# Reading the interface of a minibinder for an ArsR family regulator

The starting design is a helical minibinder of 73 residues that lays its second and third helices against its target, an ArsR family transcriptional regulator from Pseudomonadota.

Target sequence: MSPSTPPTIDPDSILKALAHPVRREMLNWLKDPAHHFADQQHPLDFGVCAGMFERCGLSQSTVSTHLAVLQRAGLVKTRRVGQWVFFRRDEDVIAAFLAQLGRDI

Starting design: NKERKEYEKLAKEFMSSDREEERELGEFIKEIVKHGNVKKYLPALKQLEKDMGSKLSKKLLKLLRDFIKSLEQ

The two are predicted to dock like this:
């Protein structure tokens, strides 16, 4: 059995998603959810609820827009349980992008 | 350890469903059990029963309610 192939990525879409400092900060917060979202009452290994980003001073509409951009670019993935949507980084996509960027520039 | 294995079996029951909502609830239960402090998450489980109980099969809804009751004792 061969190892999983790297995900197919759209580097231009990812670059556009990363061009906004708030989105880069959101990705950075998701690297260490225990530090940034310690008060979440759901298991942090499951992901971070969208509402936790609102507690960091971002409006609901700002959070929703930025998470949608990150999700469309493939940088985060979601899991839904009931009314809750949990977000976490897609490390395979991020690694594939960084590897391609390193080859291209 | 015996209690953890019973909870893991419960999560597996949900995860074997062919309905996505039930599988995702099973994954949530699995993560709760993995951390070992299951009672901490009782309010979240009650909210899930309220939010999605009508979407669960009767078998799985009964299992969820029995699980919640076992944590309330």
């Amino acid at each position: 059995m061969s190892p999983s192939t790297p995900p197919t990525i759209d580097p231009d879409s990812i670059l556009k998603a990363l061009a906004h400092p708030v989105r880069r900060e959101m990705l950075n917060w998701l690297k260490d959810p225990a530090h940034h979202f310690a008060d979440q009452q759901h298991p942090l290994d499951f992901g971070v609820c969208a509402g936790m980003f609102e507690r960091c001073g971002l409006s609901q509409s700002t959070v929703s827009t930025h998470l949608a951009v990150l999700q469309r670019a493939g940088l985060v993935k979601t899991r839904r349980v009931g009314q809750w949507v949990f977000f976490r980084r897609d490390e395979d996509v991020i690694a594939a992008f960084l590897a391609q960027l390193g080859r291209d520039i | 350890n015996k209690e953890r294995k019973e909870y893991e079996k419960l999560a597996k029951e949900f995860m074997s469903s062919d309905r996505e909502e039930e599988r995702e609830l099973g994954e949530f239960i699995k993560e709760i059990v993995k951390h070992g402090n299951v009672k901490k998450y009782l309010p979240a489980l009650k909210q899930l029963e309220k939010d999605m109980g009508s979407k669960l099969s009767k078998k799985l809804l009964k299992l969820l309610r029995d699980f919640i009751k076992s944590l309330e004792q």

On binder helix 2, F28 nestles among the target's H42, P43, F46, V81, W84 and F86, a largely hydrophobic patch. Binder E31 rests on target P43 and F46, near the like-charged D45, to which binder H35 hydrogen-bonds. Along helix 3, Y41 meets target H42 and P43, while binder A44, Q47 and L48 gather around target W84. Binder D51 and M52 reach the target loop at Q83 and G82.

All structures and binding effects here are computed, not measured, and may be mistaken.

## 1. F28I + H35N

With F28I + H35N, predicted affinity falls below that of the starting design. The edits remove the binder's central aromatic ring and the histidine that bonds to target D45. No reliable bound arrangement emerges, and neither edit can be blamed alone.

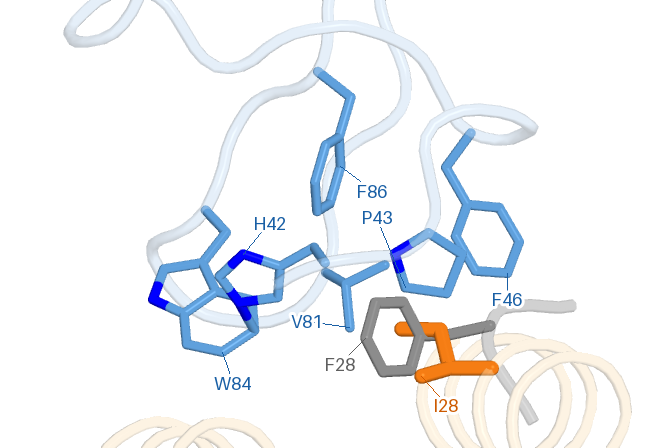
F28I near target H42, P43, F46 and W84, with the old side chain gray, the new one orange and target residues blue. In every panel, a dashed line is a polar contact in that particular model; the description keeps to bonds found in a majority of the models.

## 2. F28Y

The predicted effect of F28Y on binding is strongly favorable. Tyrosine keeps the packing on target H42, P43, F46 and V81, gives up W84 and F86, and adds a hydrogen bond to H42. Its hydroxyl plausibly anchors the ring at the patch's polar edge. This becomes the best design so far.

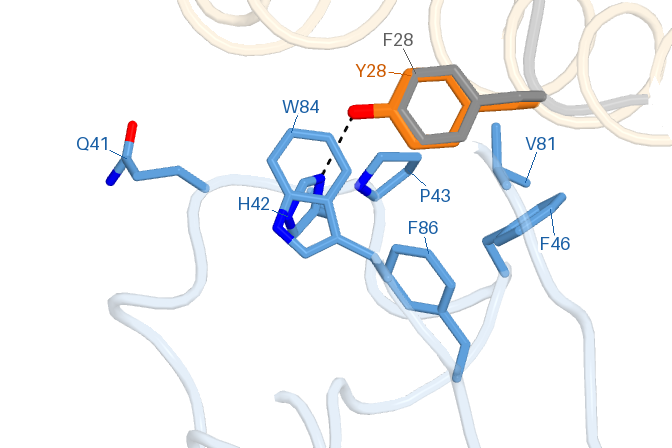
F28Y among target H42, P43, F46, V81, W84 and F86.

## 3. Y28W

The Y28W variant, modelled with the target, is seemingly a much weaker binder. Tryptophan touches the same residues and still hydrogen-bonds to target H42, but binder A44 shifts from target W84 to H42. The larger ring may push the binder out of its seat. Tyrosine stays.

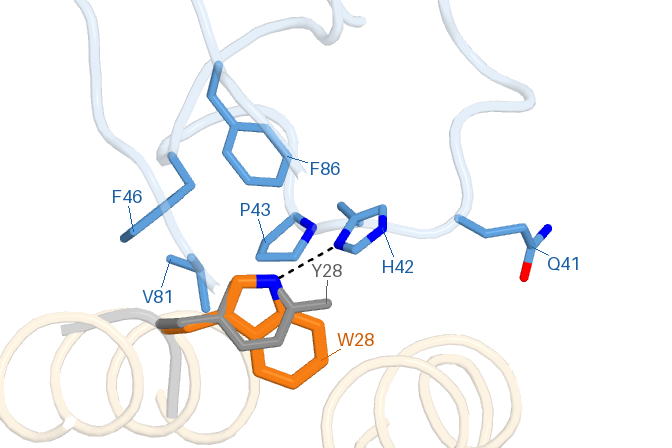
Y28W beside target H42, P43, F46 and V81.

## 4. D51S

Once D51S is introduced, the binder is predicted to be about as tight as before. Packing against target Q83 gives way to a hydrogen bond with it, apparently an even trade. The edit is not kept.

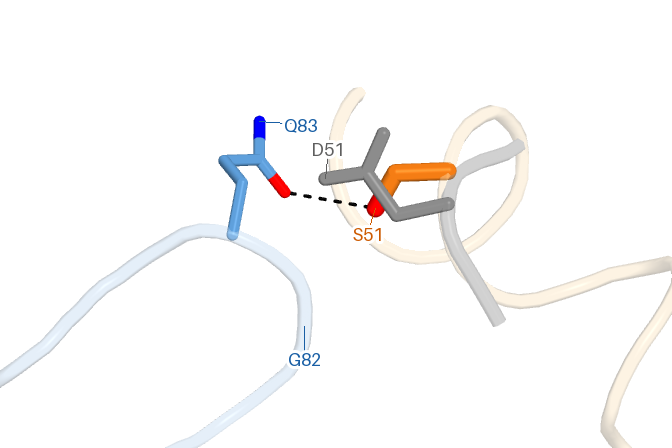
D51S next to target G82 and Q83.

## 5. Y41L + M52V

Modelled here is Y41L + M52V, which appears to impair binding severely. Binder Y41 otherwise covers target Q41, H42 and P43, and binder M52 reaches target G82. Shorter side chains may miss these surfaces, but the variant's placement is too uncertain to tell. Both edits are dropped.

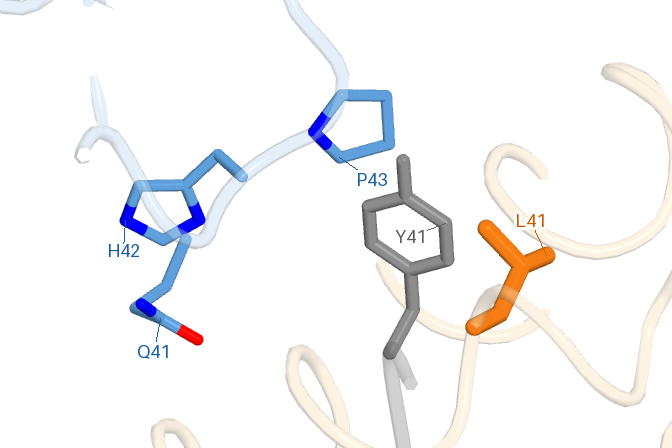
Y41L facing target Q41, H42 and P43.

## 6. D51N

With D51N, computed affinity falls sharply. Asparagine lies against target Q83 as aspartate does, so the contacts do not explain the loss. Neither does losing the charge alone, since neutral serine is tolerated. Aspartate stays.

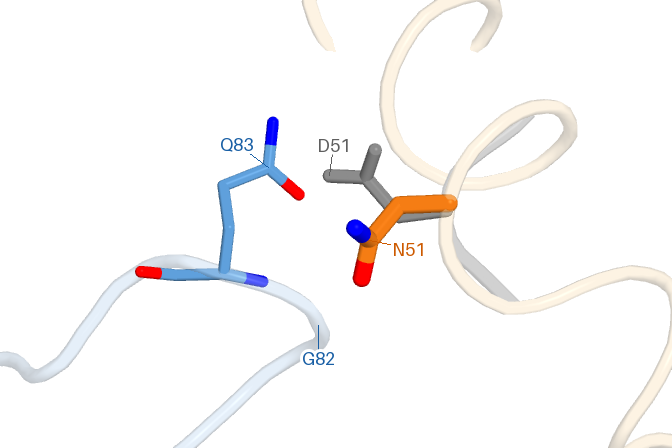
D51N by target G82 and Q83.

## 7. E27F + A44W

The expected effect of E27F + A44W on binding is strongly unfavorable, and the pair is discarded. Binder E27 only grazes target F46 and R79, whereas the small binder A44 sits against target W84. A tryptophan there could crowd the interface, but the new complex is uncertain and neither edit is isolated.

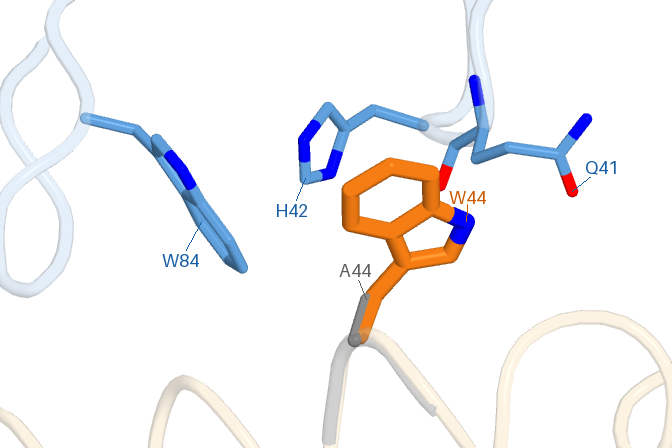
A44W laid onto the earlier design's pose, near target Q41, H42 and W84.

## 8. K34V

Modelled in complex, the K34V variant looks like a far weaker binder. In the best design so far, K34 forms a salt bridge with target D45. Valine cannot supply that charge and also suits helices less well, either of which might explain why no clear binding mode emerges. Lysine stays.

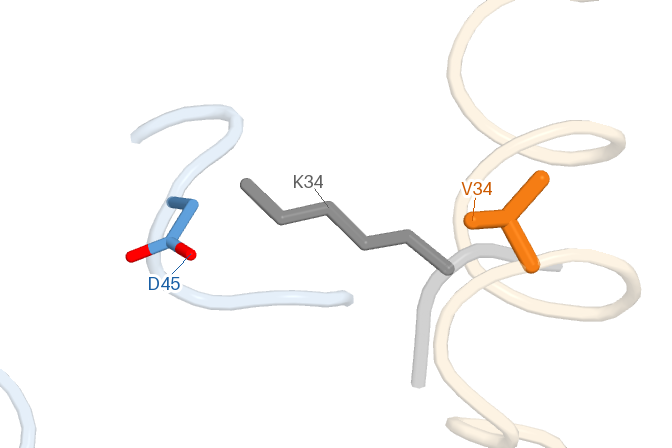
K34V overlaid on the earlier design's pose, beside target D45.

## 9. Y28M

Once Y28M is introduced, predicted binding becomes far weaker, and the binder cannot be placed with confidence. Methionine is hydrophobic but flexible, and probably replaces neither the flat ring nor its hydrogen bond to target H42. The edit is set aside.

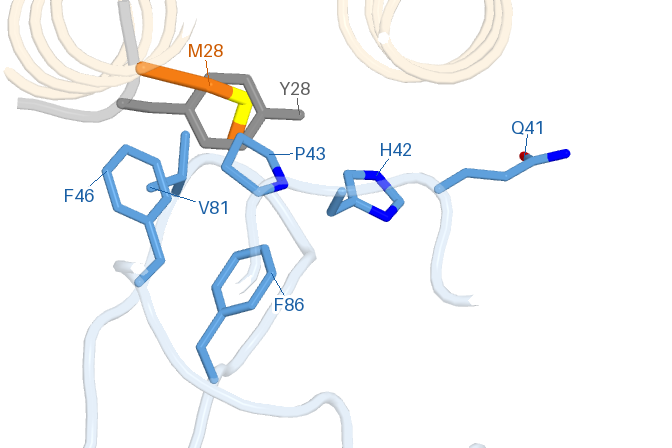
Y28M amid target H42, P43, F46 and V81.

## 10. Y41L

This time Y41L is modelled alone, and it appears to impair binding greatly, again leaving no trustworthy complex. It therefore needs no help from M52V to do damage. Leucine likely cannot span target Q41, H42 and P43 as the broad tyrosine does. The binder keeps Y41.

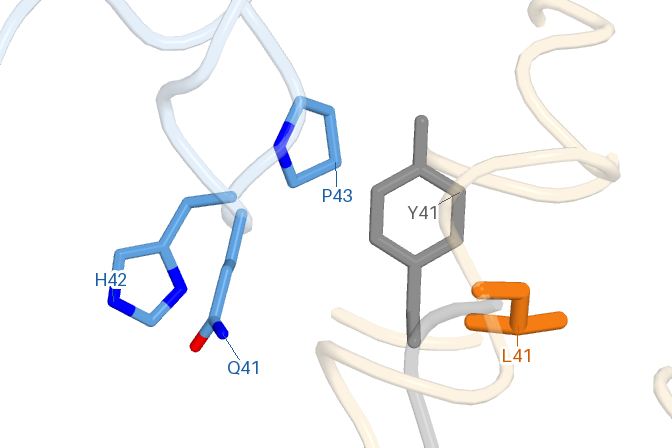
Y41L alongside target Q41, H42 and P43.

## 11. L48K

With L48K, predicted affinity drops steeply. Binder L48 lies against the hydrophobic V81 and W84 of the target, where burying a charge would probably be costly. The variant has no dependable bound structure, and leucine stays.

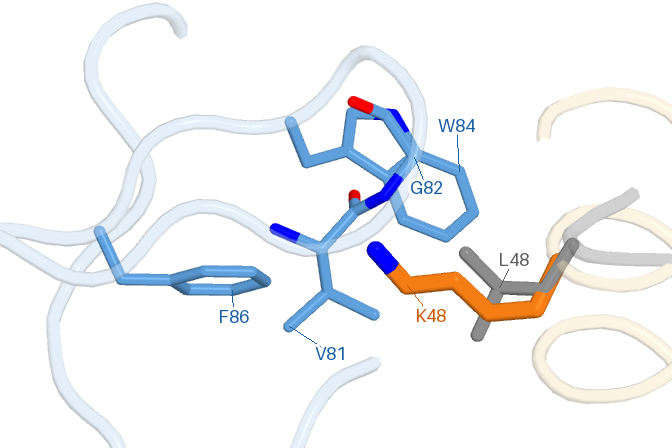
L48K placed on the earlier design's pose, near target V81, G82, W84 and F86.

## 12. H35S

The computed effect of H35S on binding is favorable. By now binder H35 only brushes target P43 and D45, and serine makes no lasting contact. Elsewhere, binder E27 gains a salt bridge with target R79, so the benefit may be indirect. H35S joins F28Y in the best design so far.

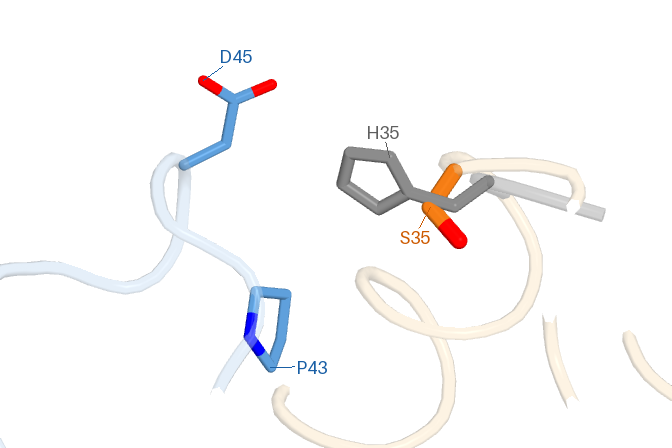
H35S near target P43 and D45.

## 13. F14L

The modelled F14L variant is seemingly little different as a binder. Neither side chain at this helix 1 position holds a contact with the target. The binder's E27 loses its bridge to target R79 and its E31 comes off target D45, suggesting that neither contact is essential. F14L is not kept.

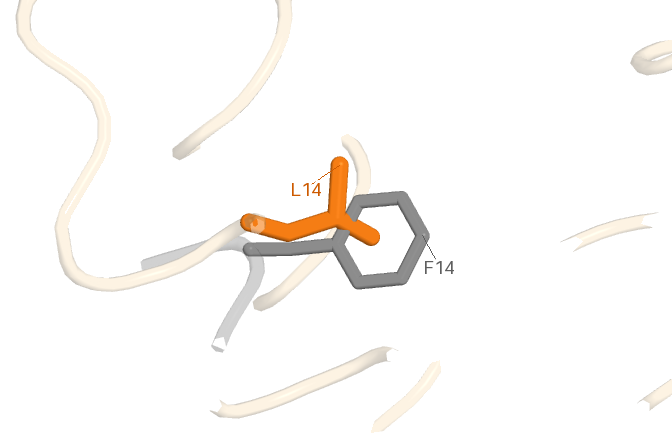
F14L, with no target residue close enough to draw.

## 14. Q47E + L48A

Once Q47E + L48A is introduced, predicted binding is roughly unchanged. Both positions still touch target W84, though binder A48 misses target V81 and binder A44 leaves target W84. New contacts may compensate: binder E24 meets target R79, and binder D51 hydrogen-bonds to the backbone of target Q83. Neither edit is carried forward.

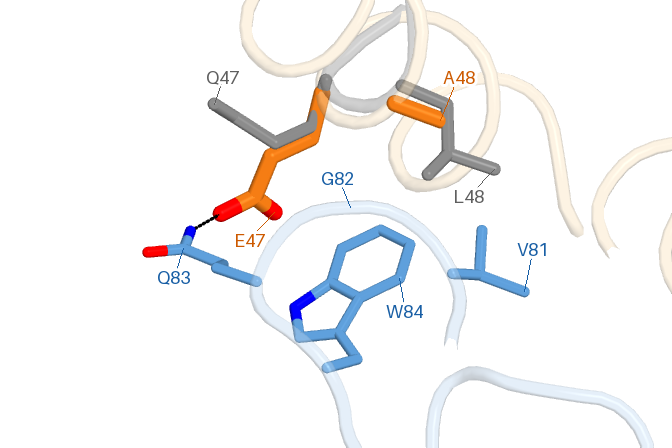
Q47E + L48A opposite target V81, G82, Q83 and W84.

## 15. I32V + V38P

The pair modelled here, I32V + V38P, appears to enhance binding. Binder V32 keeps the contact with target P43, position 38 has no stable target contact before or after, and binder L25 gains target V81. Proline near the start of helix 3 or the smaller valine might adjust how the helices sit, but their effects cannot be separated. Both enter the best design so far.

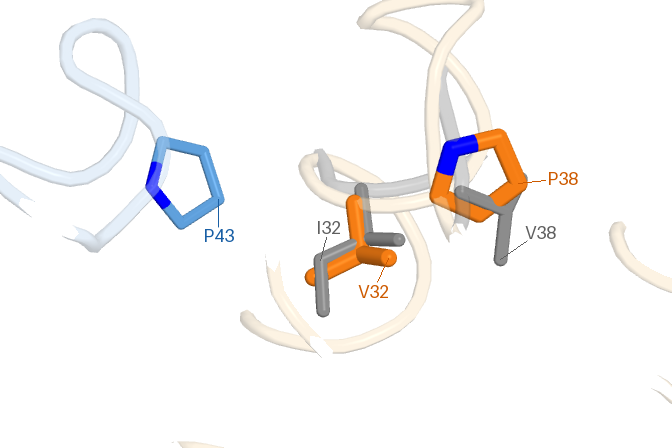
I32V + V38P with target P43.

## 16. Y28F + L48A

With Y28F + L48A, expected affinity falls a long way, and both edits are dropped. Phenylalanine still packs but loses the hydrogen bond to target H42, while alanine scarcely reaches target V81 and W84. The binder also loses E24's salt bridge to target R79 and L25's contact with target V81, although its D51 gains loop contacts. Since L48A is tolerated alongside Q47E, the missing hydroxyl is the likelier cause, though this variant does not isolate it.

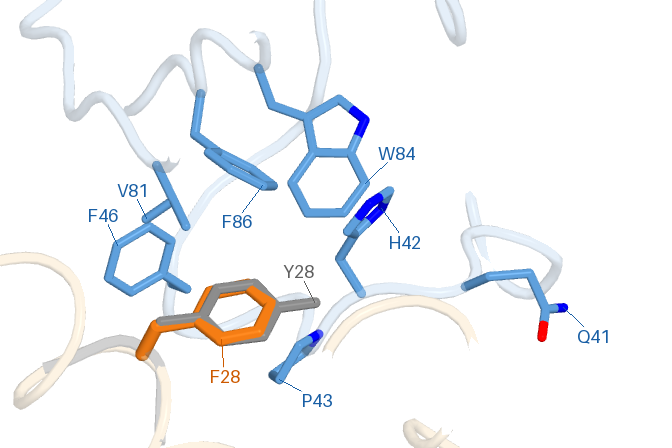
Y28F surrounded by target H42, P43, F46, V81 and F86.

## 17. E24D

The E24D variant, as modelled, seems to bind about equally well. The shorter acid touches target R79 without forming the salt bridge. Binder M52 takes over from Y28 on target V81, and binder E27 gains target F46, perhaps offsetting the loss. Glutamate stays.

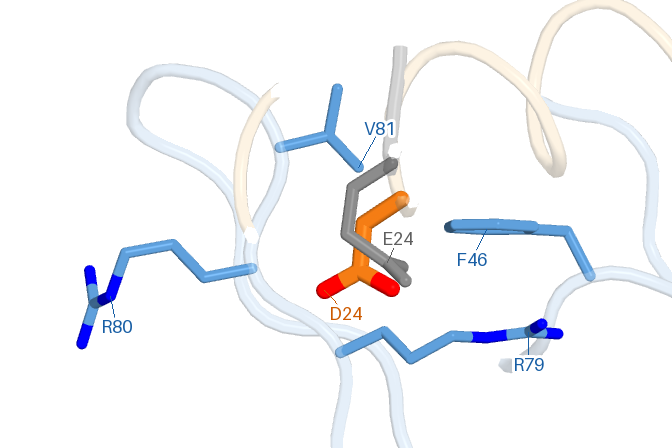
E24D near target F46, R79, R80 and V81.

## 18. E24Y + E27H

Once E24Y + E27H is introduced, the binder is predicted to be neither clearly tighter nor weaker. Binder Y24 leans on target R79 in place of the salt bridge, and position 27 moves from target R79 to F46. Binder Y28 trades target V81 for F86, while binder M52 picks up target V81. Packing apparently can stand in for charge pairing here. The edits are not kept.

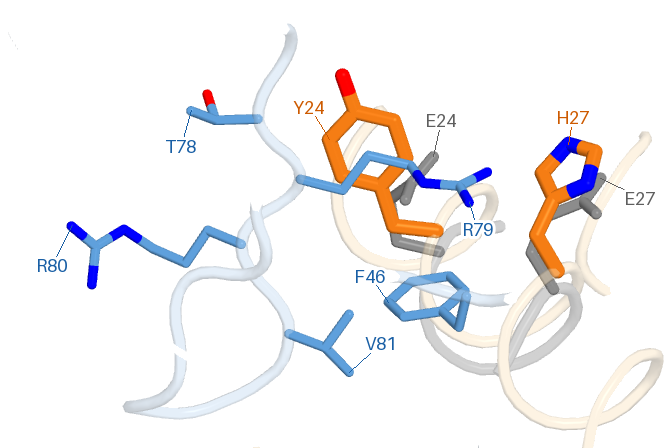
E24Y + E27H beside target F46, R79 and V81.

## What this target wants from a binder

The best design overall is variant 15, carrying F28Y + I32V + H35S + V38P. Its interface is modelled with confidence, and it is predicted to bind far better than the start.

Final design: NKERKEYEKLAKEFMSSDREEERELGEYIKEVVKSGNPKKYLPALKQLEKDMGSKLSKKLLKLLRDFIKSLEQ

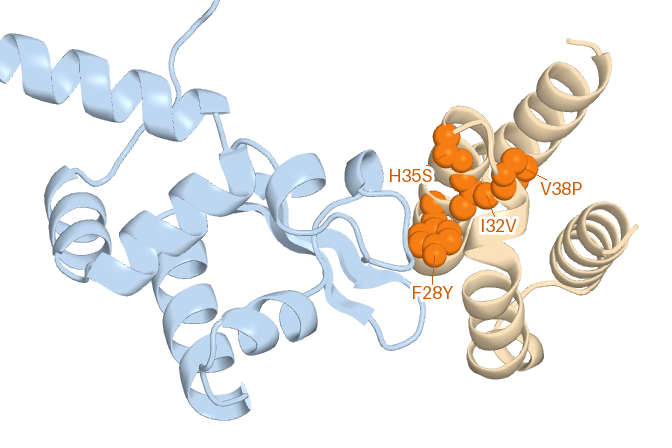
The final complex, with the target pale blue, the binder pale orange and side chains that differ from the start as orange spheres.

The predictions favor two binder tyrosines against the target loop holding H42 and P43. At binder position 28, tyrosine combines ring packing with a hydrogen bond, and phenylalanine, tryptophan and methionine all fare much worse. At position 41, leucine is a poor substitute for the ring.

Facing target V81 and W84, the predictions favor a nonpolar residue at binder position 48, with lysine to be avoided, and possibly a small one at 44. Lysine is preferred to valine at 34, although its salt bridge is not among the final contacts. Position 51 accepts aspartate or serine, but not asparagine.

At the binder's margins, the predictions favor serine at 35 and the combination of V32 and P38. Positions 24 and 27 seem more forgiving, as their salt bridges to target R79 can be lost with little change in predicted binding.